The target is ribosomal protein L23a, from Boreoeutheria, in a sequence that may be one domain of it: MKKIEDNNTLVFIVEVKANKHQIKQAVKKLYDIDVAKVNTLIRPDGEKKAYVRLTPDYDALDVANKIGII
The starting binder is a nanobody, numbered straight along its chain: EVQLVESGGGLVQPGGSLRLSCTTSTSILIISDLGWYRQAPGKQRELVASISSGRSTNYADSMKGRFTISRDNARNTVFLEMNNLTTEDTAVYYCNARLRFRNLPDQDYWGQGTQVTVSS

Computed backbone of the complex, before any changes:
């Protein structure tokens, strides 16, 4: 299942201490995109997933393609 | 794109110590794995040390007890403390950052490398 297509969302594995604001700012700076919302989840193994939803001005599939090329 | 800049390399005598630094262009809080690799002339690049997003560290067997990886999230910097150096540690040392995603290929970024030379 591709969550990118359903909610315009990229899913990052991030450092466990990262909070939502830090993640939002870092993603905006790294990819030069606007972020609408960040939700986080800590896995049982101690890793943190960040669900980063983009604003309508940006298409998560286009960003994902650029990530895959880079 | 993640840009990495290594520093702290140089010439050191056997038994000496060096501290390598790697500064990133993005917050290391969104980076999944940070690591140090090295490549000696005529050899393949090999892992020295890594630290995961869950904070687990991994060291190559030959580096255990001599090398320590650490991170400073506020300064976006990763360190490698190298002690009791020998001529076998002579190599170019590279910083690596890996971004992992649930449904995309992992993205690896590398610095330009910093030369470490252990010689009498």
């Amino acid at each position: 299942m591709k969550k990118i297509e359903d909610n315009n969302t990229l899913v990052f594995i991030v450092e466990v201490k990262a909070n939502k604001h830090q993640i939002k700012q870092a993603v905006k700076k790294l990819y030069d995109i606007d972020v609408a919302k960040v939700n986080t989840l800590i896995r049982p193994d101690g890793e943190k997933k960040a669900y980063v939803r983009l604003t309508p001005d940006y298409d998560a599939l286009d960003v994902a393609n650029k990530i895959g090329i880079i | 794109e993640v840009q990495l800049v290594e520093s702290g390399g140089g010439l050191v005598q056997p038994g000496g110590s060096l501290r390598l630094s790697c500064t990133t262009s993005t917050s290391i809080l969104i980076i999944s794995d940070l690591g140090w690799y090295r490549q000696a002339p005529g050899k393949q690049r090999e892992l020295v040390a890594s630290i995961s997003s869950g904070r687990s560290t991994n060291y190559a067997d030959s580096m255990k007890g001599r090398f320590t990886i650490s991170r400073d999230n506020a300064r976006n910097t990763v360190f490698l403390e190298m002690n009791n150096l020998t001529t076998e540690d002579t190599a170019v040392y590279y910083c690596n950052a890996r971004l992992r995603f649930r449904n995309l290929p992992d993205q690896d970024y590398w610095g330009q490398g910093t030369q470490v030379t252990v010689s009498s």

Every structure and every verdict on binding here comes from computer prediction, and nothing has been measured.

## Trial 1: Ser27 to Phe

Would you expect swapping Ser27, in the binder's CDR1, for Phe to destabilise the complex? Yes, the complex is predicted to be less stable, so the starting design remains the best design so far. Ser27 has only a marginal contact with the target's Ala26. Phe27 reaches more, lying against Ala26, Lys29 and Leu30. But its neighbour Leu29 loses a backbone hydrogen bond with the target's Glu15 and its contact with Ala18. Perhaps the bulky ring gains its own contacts at the expense of the loop around it.

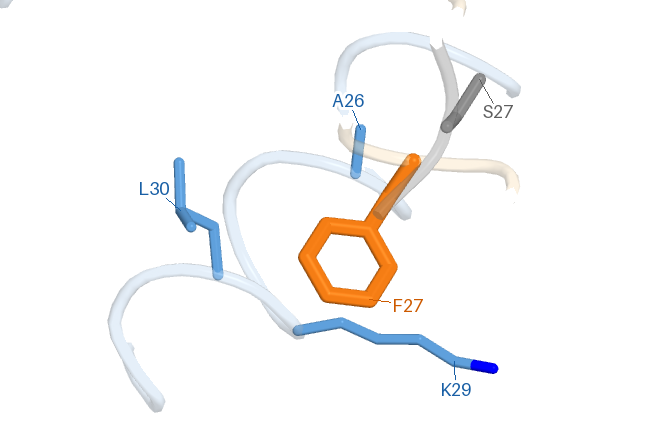
Ser27 to Phe beside the target's Ala26, Lys29 and Leu30 (old side chain gray, new one orange, target blue). In every panel, a dashed line is a polar contact in that particular model; the text goes by what most predictions agree on, which may be fewer bonds.

## Trial 2: Arg102 to Glu

How would you characterise the effect of swapping Arg102, in CDR3, for Glu? Favourable: binding is predicted to improve, and Glu102 is carried forward in the new best design so far. In both versions the residue keeps a backbone hydrogen bond with the target's Val11 and rests against it. What changes is the charge. Arg102 sits near the target's Lys49, positive beside positive, whereas Glu102 forms a salt bridge with that lysine. Replacing a repulsion with an attraction is a likely reason for the gain, though the neighbouring Asn103 also picks up hydrogen bonds to the backbone of Thr9 and Val11.

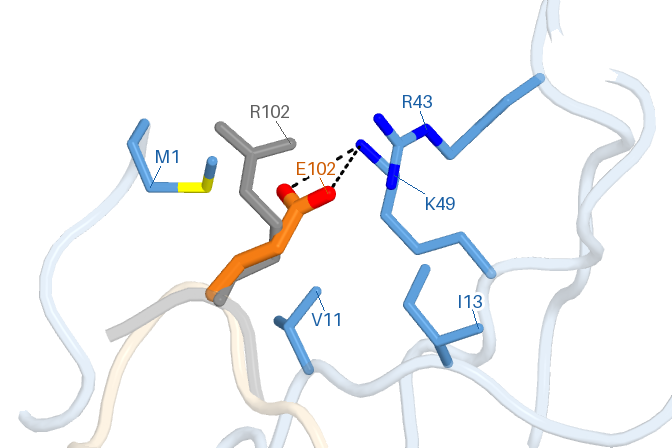
Arg102 to Glu, with the target's Met1, Val11, Ile13, Arg43 and Lys49.

## Trial 3: Ser32 to Asp

Does swapping Ser32, in CDR1, for Asp reduce the binder's affinity for the target? Yes, the prediction is that it does, and Ser32 stays. The serine's side chain hydrogen-bonds to the backbone of the target's Ile13, and the residue also rests against Ile13. Asp32 keeps neither contact and lies close to the target's Glu47, negative near negative. Ser53, in CDR2, loses its hydrogen bonds with Val16 and Glu47 as well. The added negative charge probably suits this acidic spot poorly.

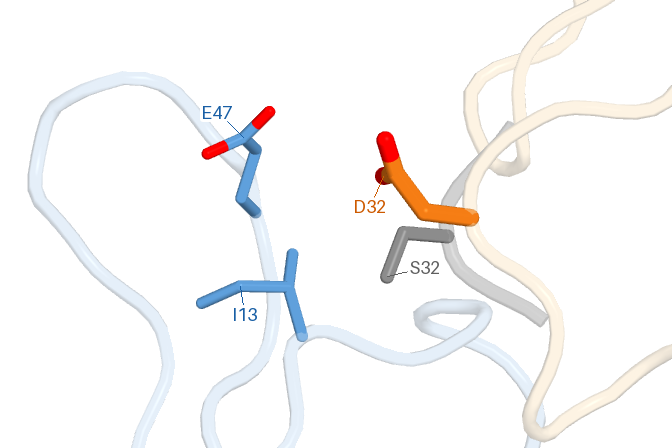
Ser32 to Asp, with the target's Ile13 and Glu47.

## Trial 4: Arg100 to Asn

Is the Arg100 to Asn variant, also in CDR3, a gain or a loss for binding? Seemingly a loss, according to the prediction, so Arg100 is kept. Either residue makes a backbone hydrogen bond with the target's Ile13 and sits against it. Only the arginine forms a salt bridge with Glu47. Asn is polar but uncharged, so it cannot replace that ionic pairing, and this is the likeliest cost. Relief from the nearby positive charge of the target's Arg43 does not seem to make up for it.

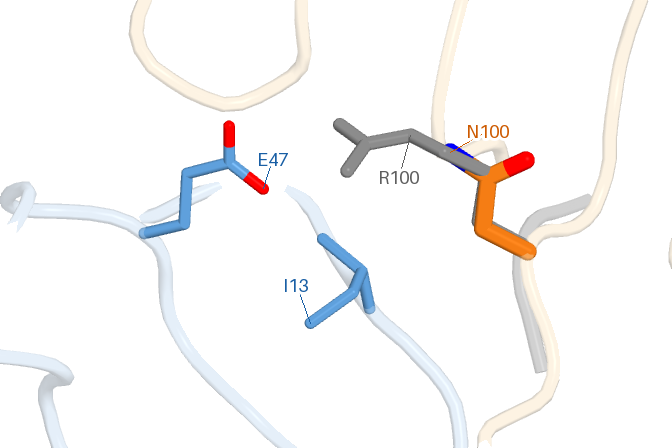
Arg100 to Asn, with the target's Ile13 and Glu47.

## Trial 5: Glu102 to Met

What happens to binding strength when Glu102, the residue brought in by the second trial, is swapped for Met? Predicted binding strength is about unchanged, and the best design so far keeps Glu102. The backbone hydrogen bond with the target's Val11 survives. The salt bridge with Lys49 goes, but the methionine lies against Val11, Ile13 and the lysine's own side chain. The broader greasy contact may offset the lost charge pairing. If so, a salt bridge is one way to satisfy this spot, not the only one.

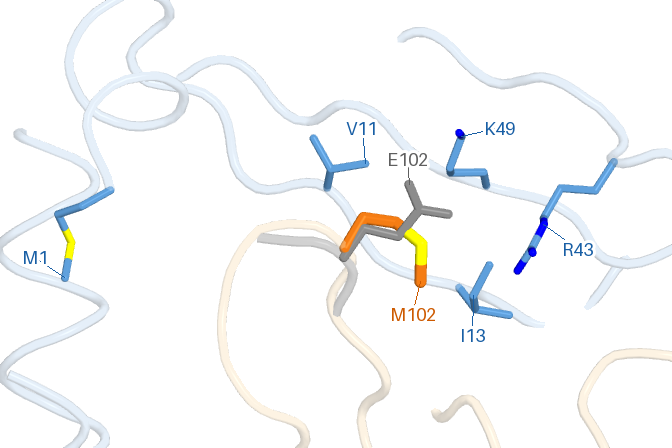
Glu102 to Met, with the target's Met1, Val11, Ile13, Arg43 and Lys49.

## Trial 6: Leu29 to Tyr

Would swapping Leu29, in CDR1, for Tyr destabilise the complex? No, its predicted stability stays about the same, and Leu29 is retained. The backbone hydrogen bond with the target's Glu15 is present either way, as are the contacts with Ala18 and Gln22. The main local difference is that the side chain now touches Lys17 rather than Glu15. With most of the contacts preserved, a level result is unsurprising: this position seems to accept either a greasy or an aromatic side chain.

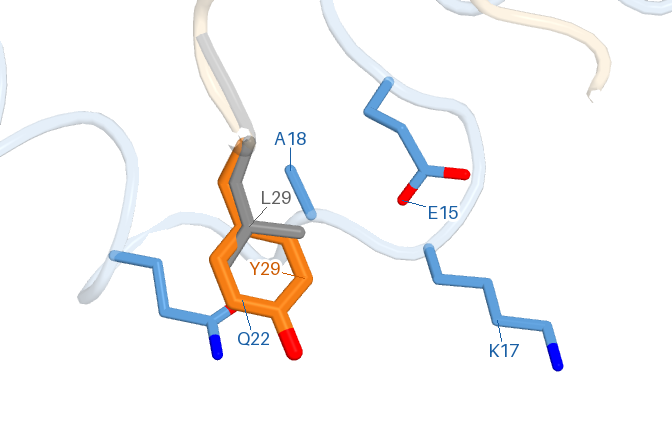
Leu29 to Tyr, with the target's Glu15, Lys17, Ala18 and Gln22.

## Trial 7: Ile31 to Leu

How does swapping Ile31, in CDR1, for Leu affect binding? Favourably, by prediction: binding improves, and Leu31 joins Glu102 in the best design so far. Ile31 only grazes the target's Ile13 and Glu15. Leu31, with the same number of carbons but a different branching, settles against Ala26, Val27 and Leu30. Ser27 gains a hydrogen bond to the backbone of Ala26, while Leu29 gives up several contacts and Ile30 takes over the backbone hydrogen bond with Glu15. The new greasy contact probably outweighs what Leu29 loses.

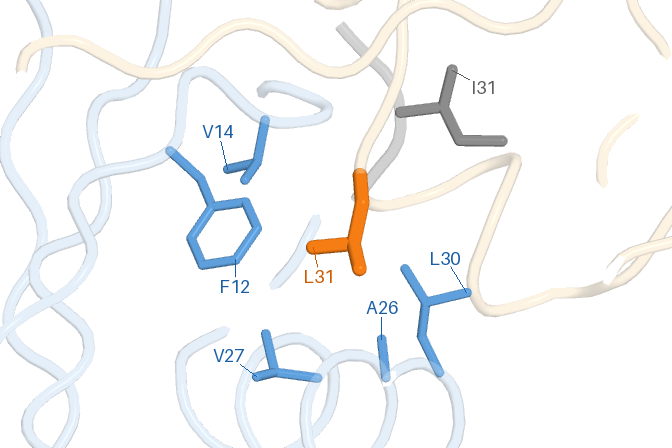
Ile31 to Leu, with the target's Phe12, Val14, Ala26, Val27 and Leu30.

## Trial 8: Arg55 to Asn

Does swapping Arg55, in CDR2, for Asn lower the affinity? Yes, it is predicted to, and Arg55 stays. The arginine forms a salt bridge with the target's Glu15 and lies along Lys17, despite sharing that residue's positive charge. Asn55 has no lasting contact with the target. Arg71, in the framework, loses its own salt bridge with Glu15, and Ser53 loses a backbone hydrogen bond with Val16. The loss of positive charge opposite Glu15 is a reasonable explanation, though the changes elsewhere may contribute.

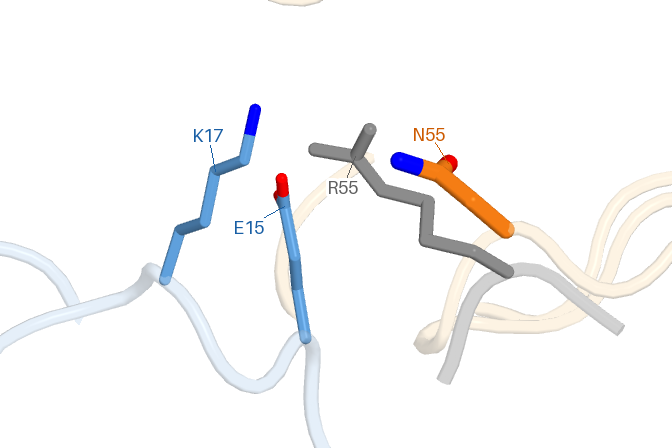
Arg55 to Asn, with the target's Glu15 and Lys17.

## Trial 9: Tyr109 to Phe

Is Tyr109 to Phe, near the end of CDR3, a gain or a loss? Seemingly neither: the prediction is a wash, and Tyr109 remains. This swap removes a single hydroxyl group and keeps the aromatic ring. The tyrosine has only slight contact with the target's Leu30 and Tyr31, and the phenylalanine has none that lasts. Where a side chain contributes so little, trimming it probably costs little.

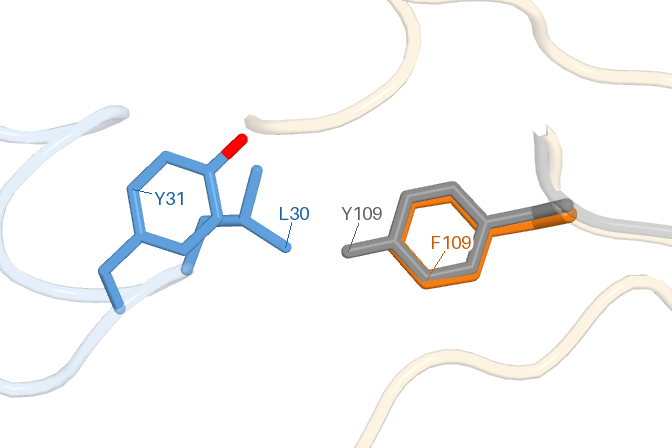
Tyr109 to Phe, with the target's Leu30 and Tyr31.

## Trial 10: Leu104 to Pro

What does swapping Leu104, in CDR3, for Pro do to binding strength? It is predicted to fall sharply, so Leu104 is kept. The leucine rests against the target's Ile4, Ala64 and Ile69. Pro104 keeps Ala64 and gains Ile67, but loses both Ile4 and Ile69. Elsewhere in the loop, Leu99 leaves Phe12 and Gln107 loses its hydrogen bond with Tyr31. Proline's rigid ring may force CDR3 into a less suitable shape, which would fit losses spread along the loop.

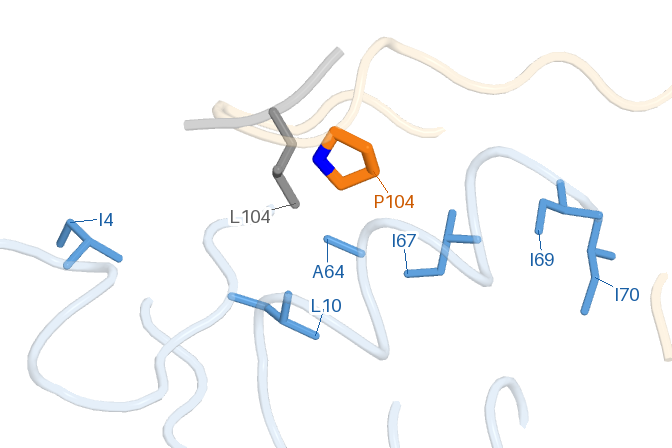
Leu104 to Pro, with the target's Ile4, Leu10, Ala64, Ile67, Ile69 and Ile70.

## Trial 11: Ser53 to Val

Would swapping Ser53, in CDR2, for Val destabilise the complex? No, predicted stability is about the same, and Ser53 holds its place. The serine has a side-chain hydrogen bond to the backbone of the target's Val14 and a backbone one with Val16. Val53 has neither, but sits against Ile13, Val14 and Glu15. Over in CDR1, Ser27 loses its hydrogen bond to Ala26 and Leu31 loses Leu30. Greasy contact gained and hydrogen bonds lost may roughly cancel.

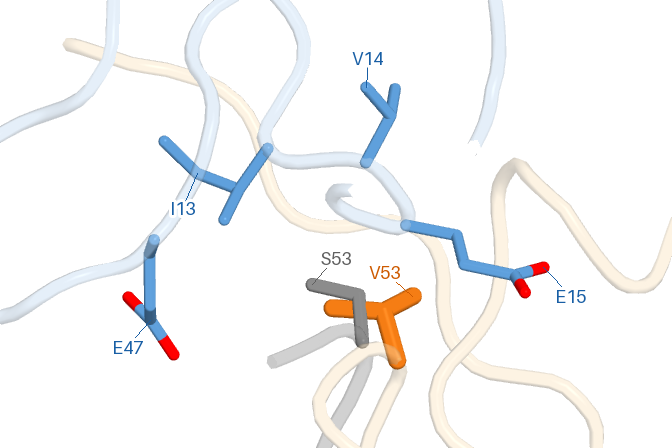
Ser53 to Val, with the target's Ile13, Val14, Glu15 and Glu47.

## Trial 12: Ser53 to Leu

And how would you characterise Ser53 to Leu, one carbon longer than valine? Favourable: binding is predicted to improve, and Leu53 joins Glu102 and Leu31 in the best design so far. Leu53 touches the same three target residues as valine did, Ile13, Val14 and Glu15, and gives up the same two hydrogen bonds. The local contacts therefore don't separate the two swaps. One difference lies in CDR1, where the contacts of Ser27 and Leu31 that valine disturbed stay in place. Whether that accounts for the gain is uncertain.

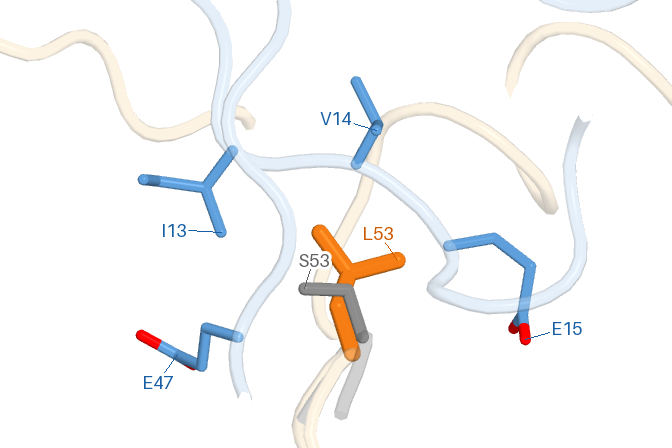
Ser53 to Leu, with the target's Ile13, Val14, Glu15 and Glu47.

## Trial 13: Leu99 to Ile

Does swapping Leu99, in CDR3, for Ile reduce affinity? No, the prediction leaves it about as it was, and Leu99 stays. Both side chains rest against the target's Phe12, and no other contact changes. They are equally greasy and equal in carbon count, so it is plausible that this spot asks only for a hydrophobic side chain of about this size.

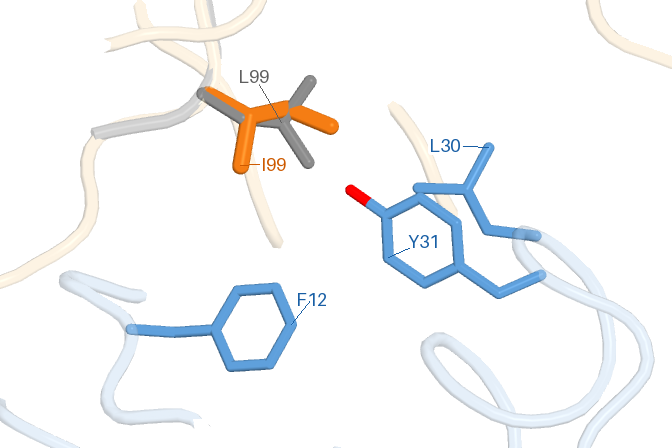
Leu99 to Ile, with the target's Phe12, Leu30 and Tyr31.

## Trial 14: Gly54 to Ile

Glycine has no side chain to speak of, so is Gly54 to Ile, in CDR2, a gain or a loss? Seemingly neither, by prediction, and Gly54 is kept. The glycine only skims the target's Glu47, while Ile54 lies firmly against it. More contact does not bring better predicted binding here, perhaps because a greasy side chain is a poor partner for a charged one.

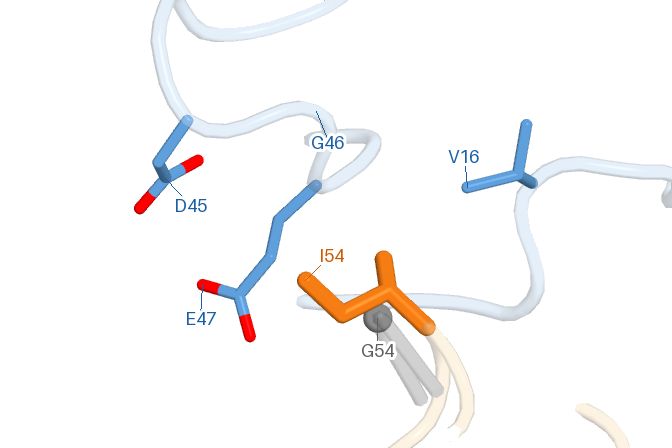
Gly54 to Ile, with the target's Val16, Asp45, Gly46 and Glu47.

## Trial 15: Leu104 to Tyr

Proline fared badly at position 104, so what does Tyr do to binding strength? Predicted strength is about unaffected, and Leu104 stays. Tyr104 keeps the target's Ala64 and Ile69, and exchanges Ile4 for Ile70. Gln107 also gains a hydrogen bond to the backbone of Ile67. The large aromatic ring probably covers enough of this greasy patch to stand in for leucine.

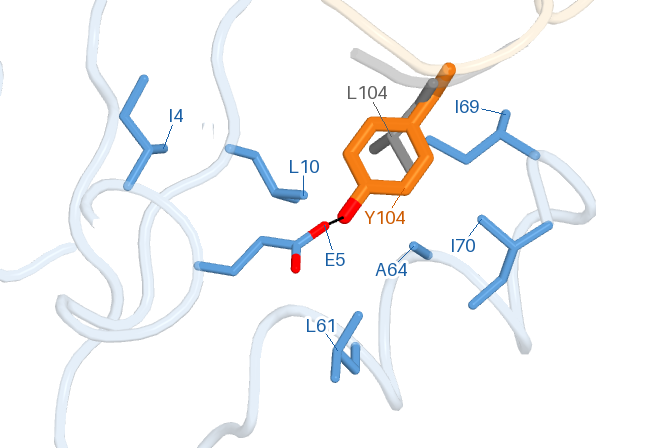
Leu104 to Tyr, with the target's Ile4, Glu5, Leu10, Leu61, Ala64, Ile69 and Ile70.

## Trial 16: Leu31 to Pro

Would swapping Leu31 for Pro destabilise the complex? Yes, by a wide margin in the prediction, so Leu31 stays. The leucine sits among the target's Phe12, Ala26, Val27 and Leu30, and the proline holds on to none of them. Ser27 also loses its contacts with Ala26. Backbone hydrogen bonds gained by Glu1 and Leu29 do not compensate. The loss of the greasy contact is the likely cause.

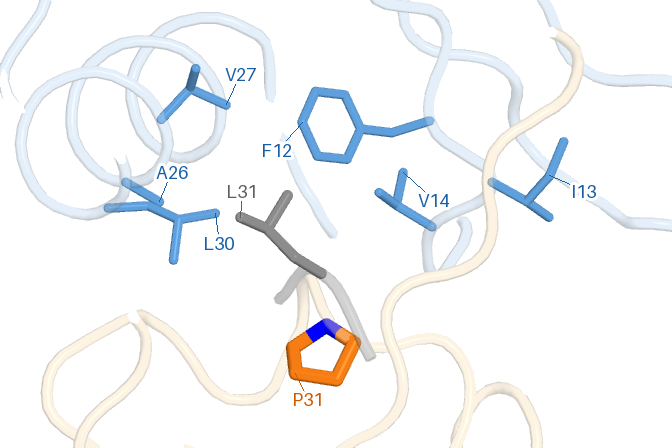
Leu31 to Pro, with the target's Phe12, Ile13, Val14, Ala26, Val27 and Leu30.

## Trial 17: Leu31 to Ile

What if position 31 goes back to the Ile it began with, now that Glu102 and Leu53 are in place? Unfavourable: binding is predicted to suffer badly, and Leu31 is kept. Ile31 touches only the target's Val14, and loses Phe12, Ala26, Val27 and Leu30. Ser27 again lets go of Ala26. This agrees with the earlier gain from the reverse swap: leucine's shape, not greasiness alone, seems to matter.

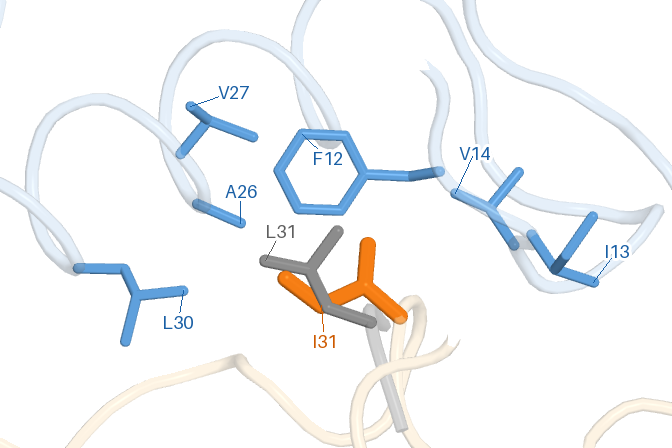
Leu31 to Ile, with the target's Phe12, Ile13, Val14, Ala26, Val27 and Leu30.

## Trial 18: Arg100 to Lys

Lysine keeps the positive charge that asparagine lacked, so does Arg100 to Lys still reduce affinity? Yes, it is predicted to, and Arg100 stays. The backbone hydrogen bond and the contact with the target's Ile13 remain, but the salt bridge with Glu47 is missing, just as it was with asparagine. Ser27 also loses its contacts with Ala26. Positive charge alone apparently isn't enough if the side chain doesn't pair with Glu47.

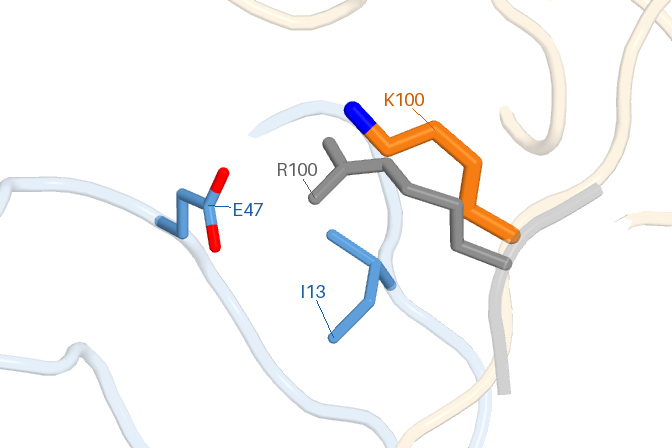
Arg100 to Lys, with the target's Ile13 and Glu47.

## What this target wants

The best design overall carries three swaps, Arg102 to Glu, Ile31 to Leu and Ser53 to Leu, and is predicted to bind far better than the start: EVQLVESGGGLVQPGGSLRLSCTTSTSILILSDLGWYRQAPGKQRELVASISLGRSTNYADSMKGRFTISRDNARNTVFLEMNNLTTEDTAVYYCNARLRFENLPDQDYWGQGTQVTVSS

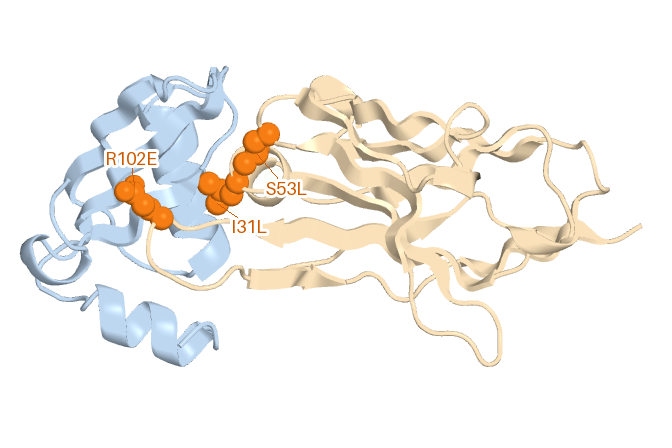
The whole final complex, target pale blue and binder pale orange, with the side chains that differ from the start as orange spheres.

The predictions favor matching each part of this surface in kind. In CDR1, position 31 wants leucine, which fills the greasy patch of Phe12, Ala26, Val27 and Leu30; isoleucine and proline both do much worse. Position 27 looks better small than as phenylalanine, and position 32 better as serine than as aspartate, near the acidic Glu47.

In CDR2, Arg55 is worth keeping opposite Glu15. Position 53 favors leucine, with serine and valine behind it, for reasons the contacts leave open.

In CDR3, position 100 wants arginine specifically, paired with Glu47. Position 102, beside Lys49, suits glutamate or methionine, and arginine is best avoided. Position 104 takes leucine or tyrosine against Ala64 and Ile69, but not proline.

Positions 29, 54, 99 and 109 tolerate the swaps tried there, so they offer freedom more than gain. Above all, avoid placing like charges together, and don't assume that more contact means better binding.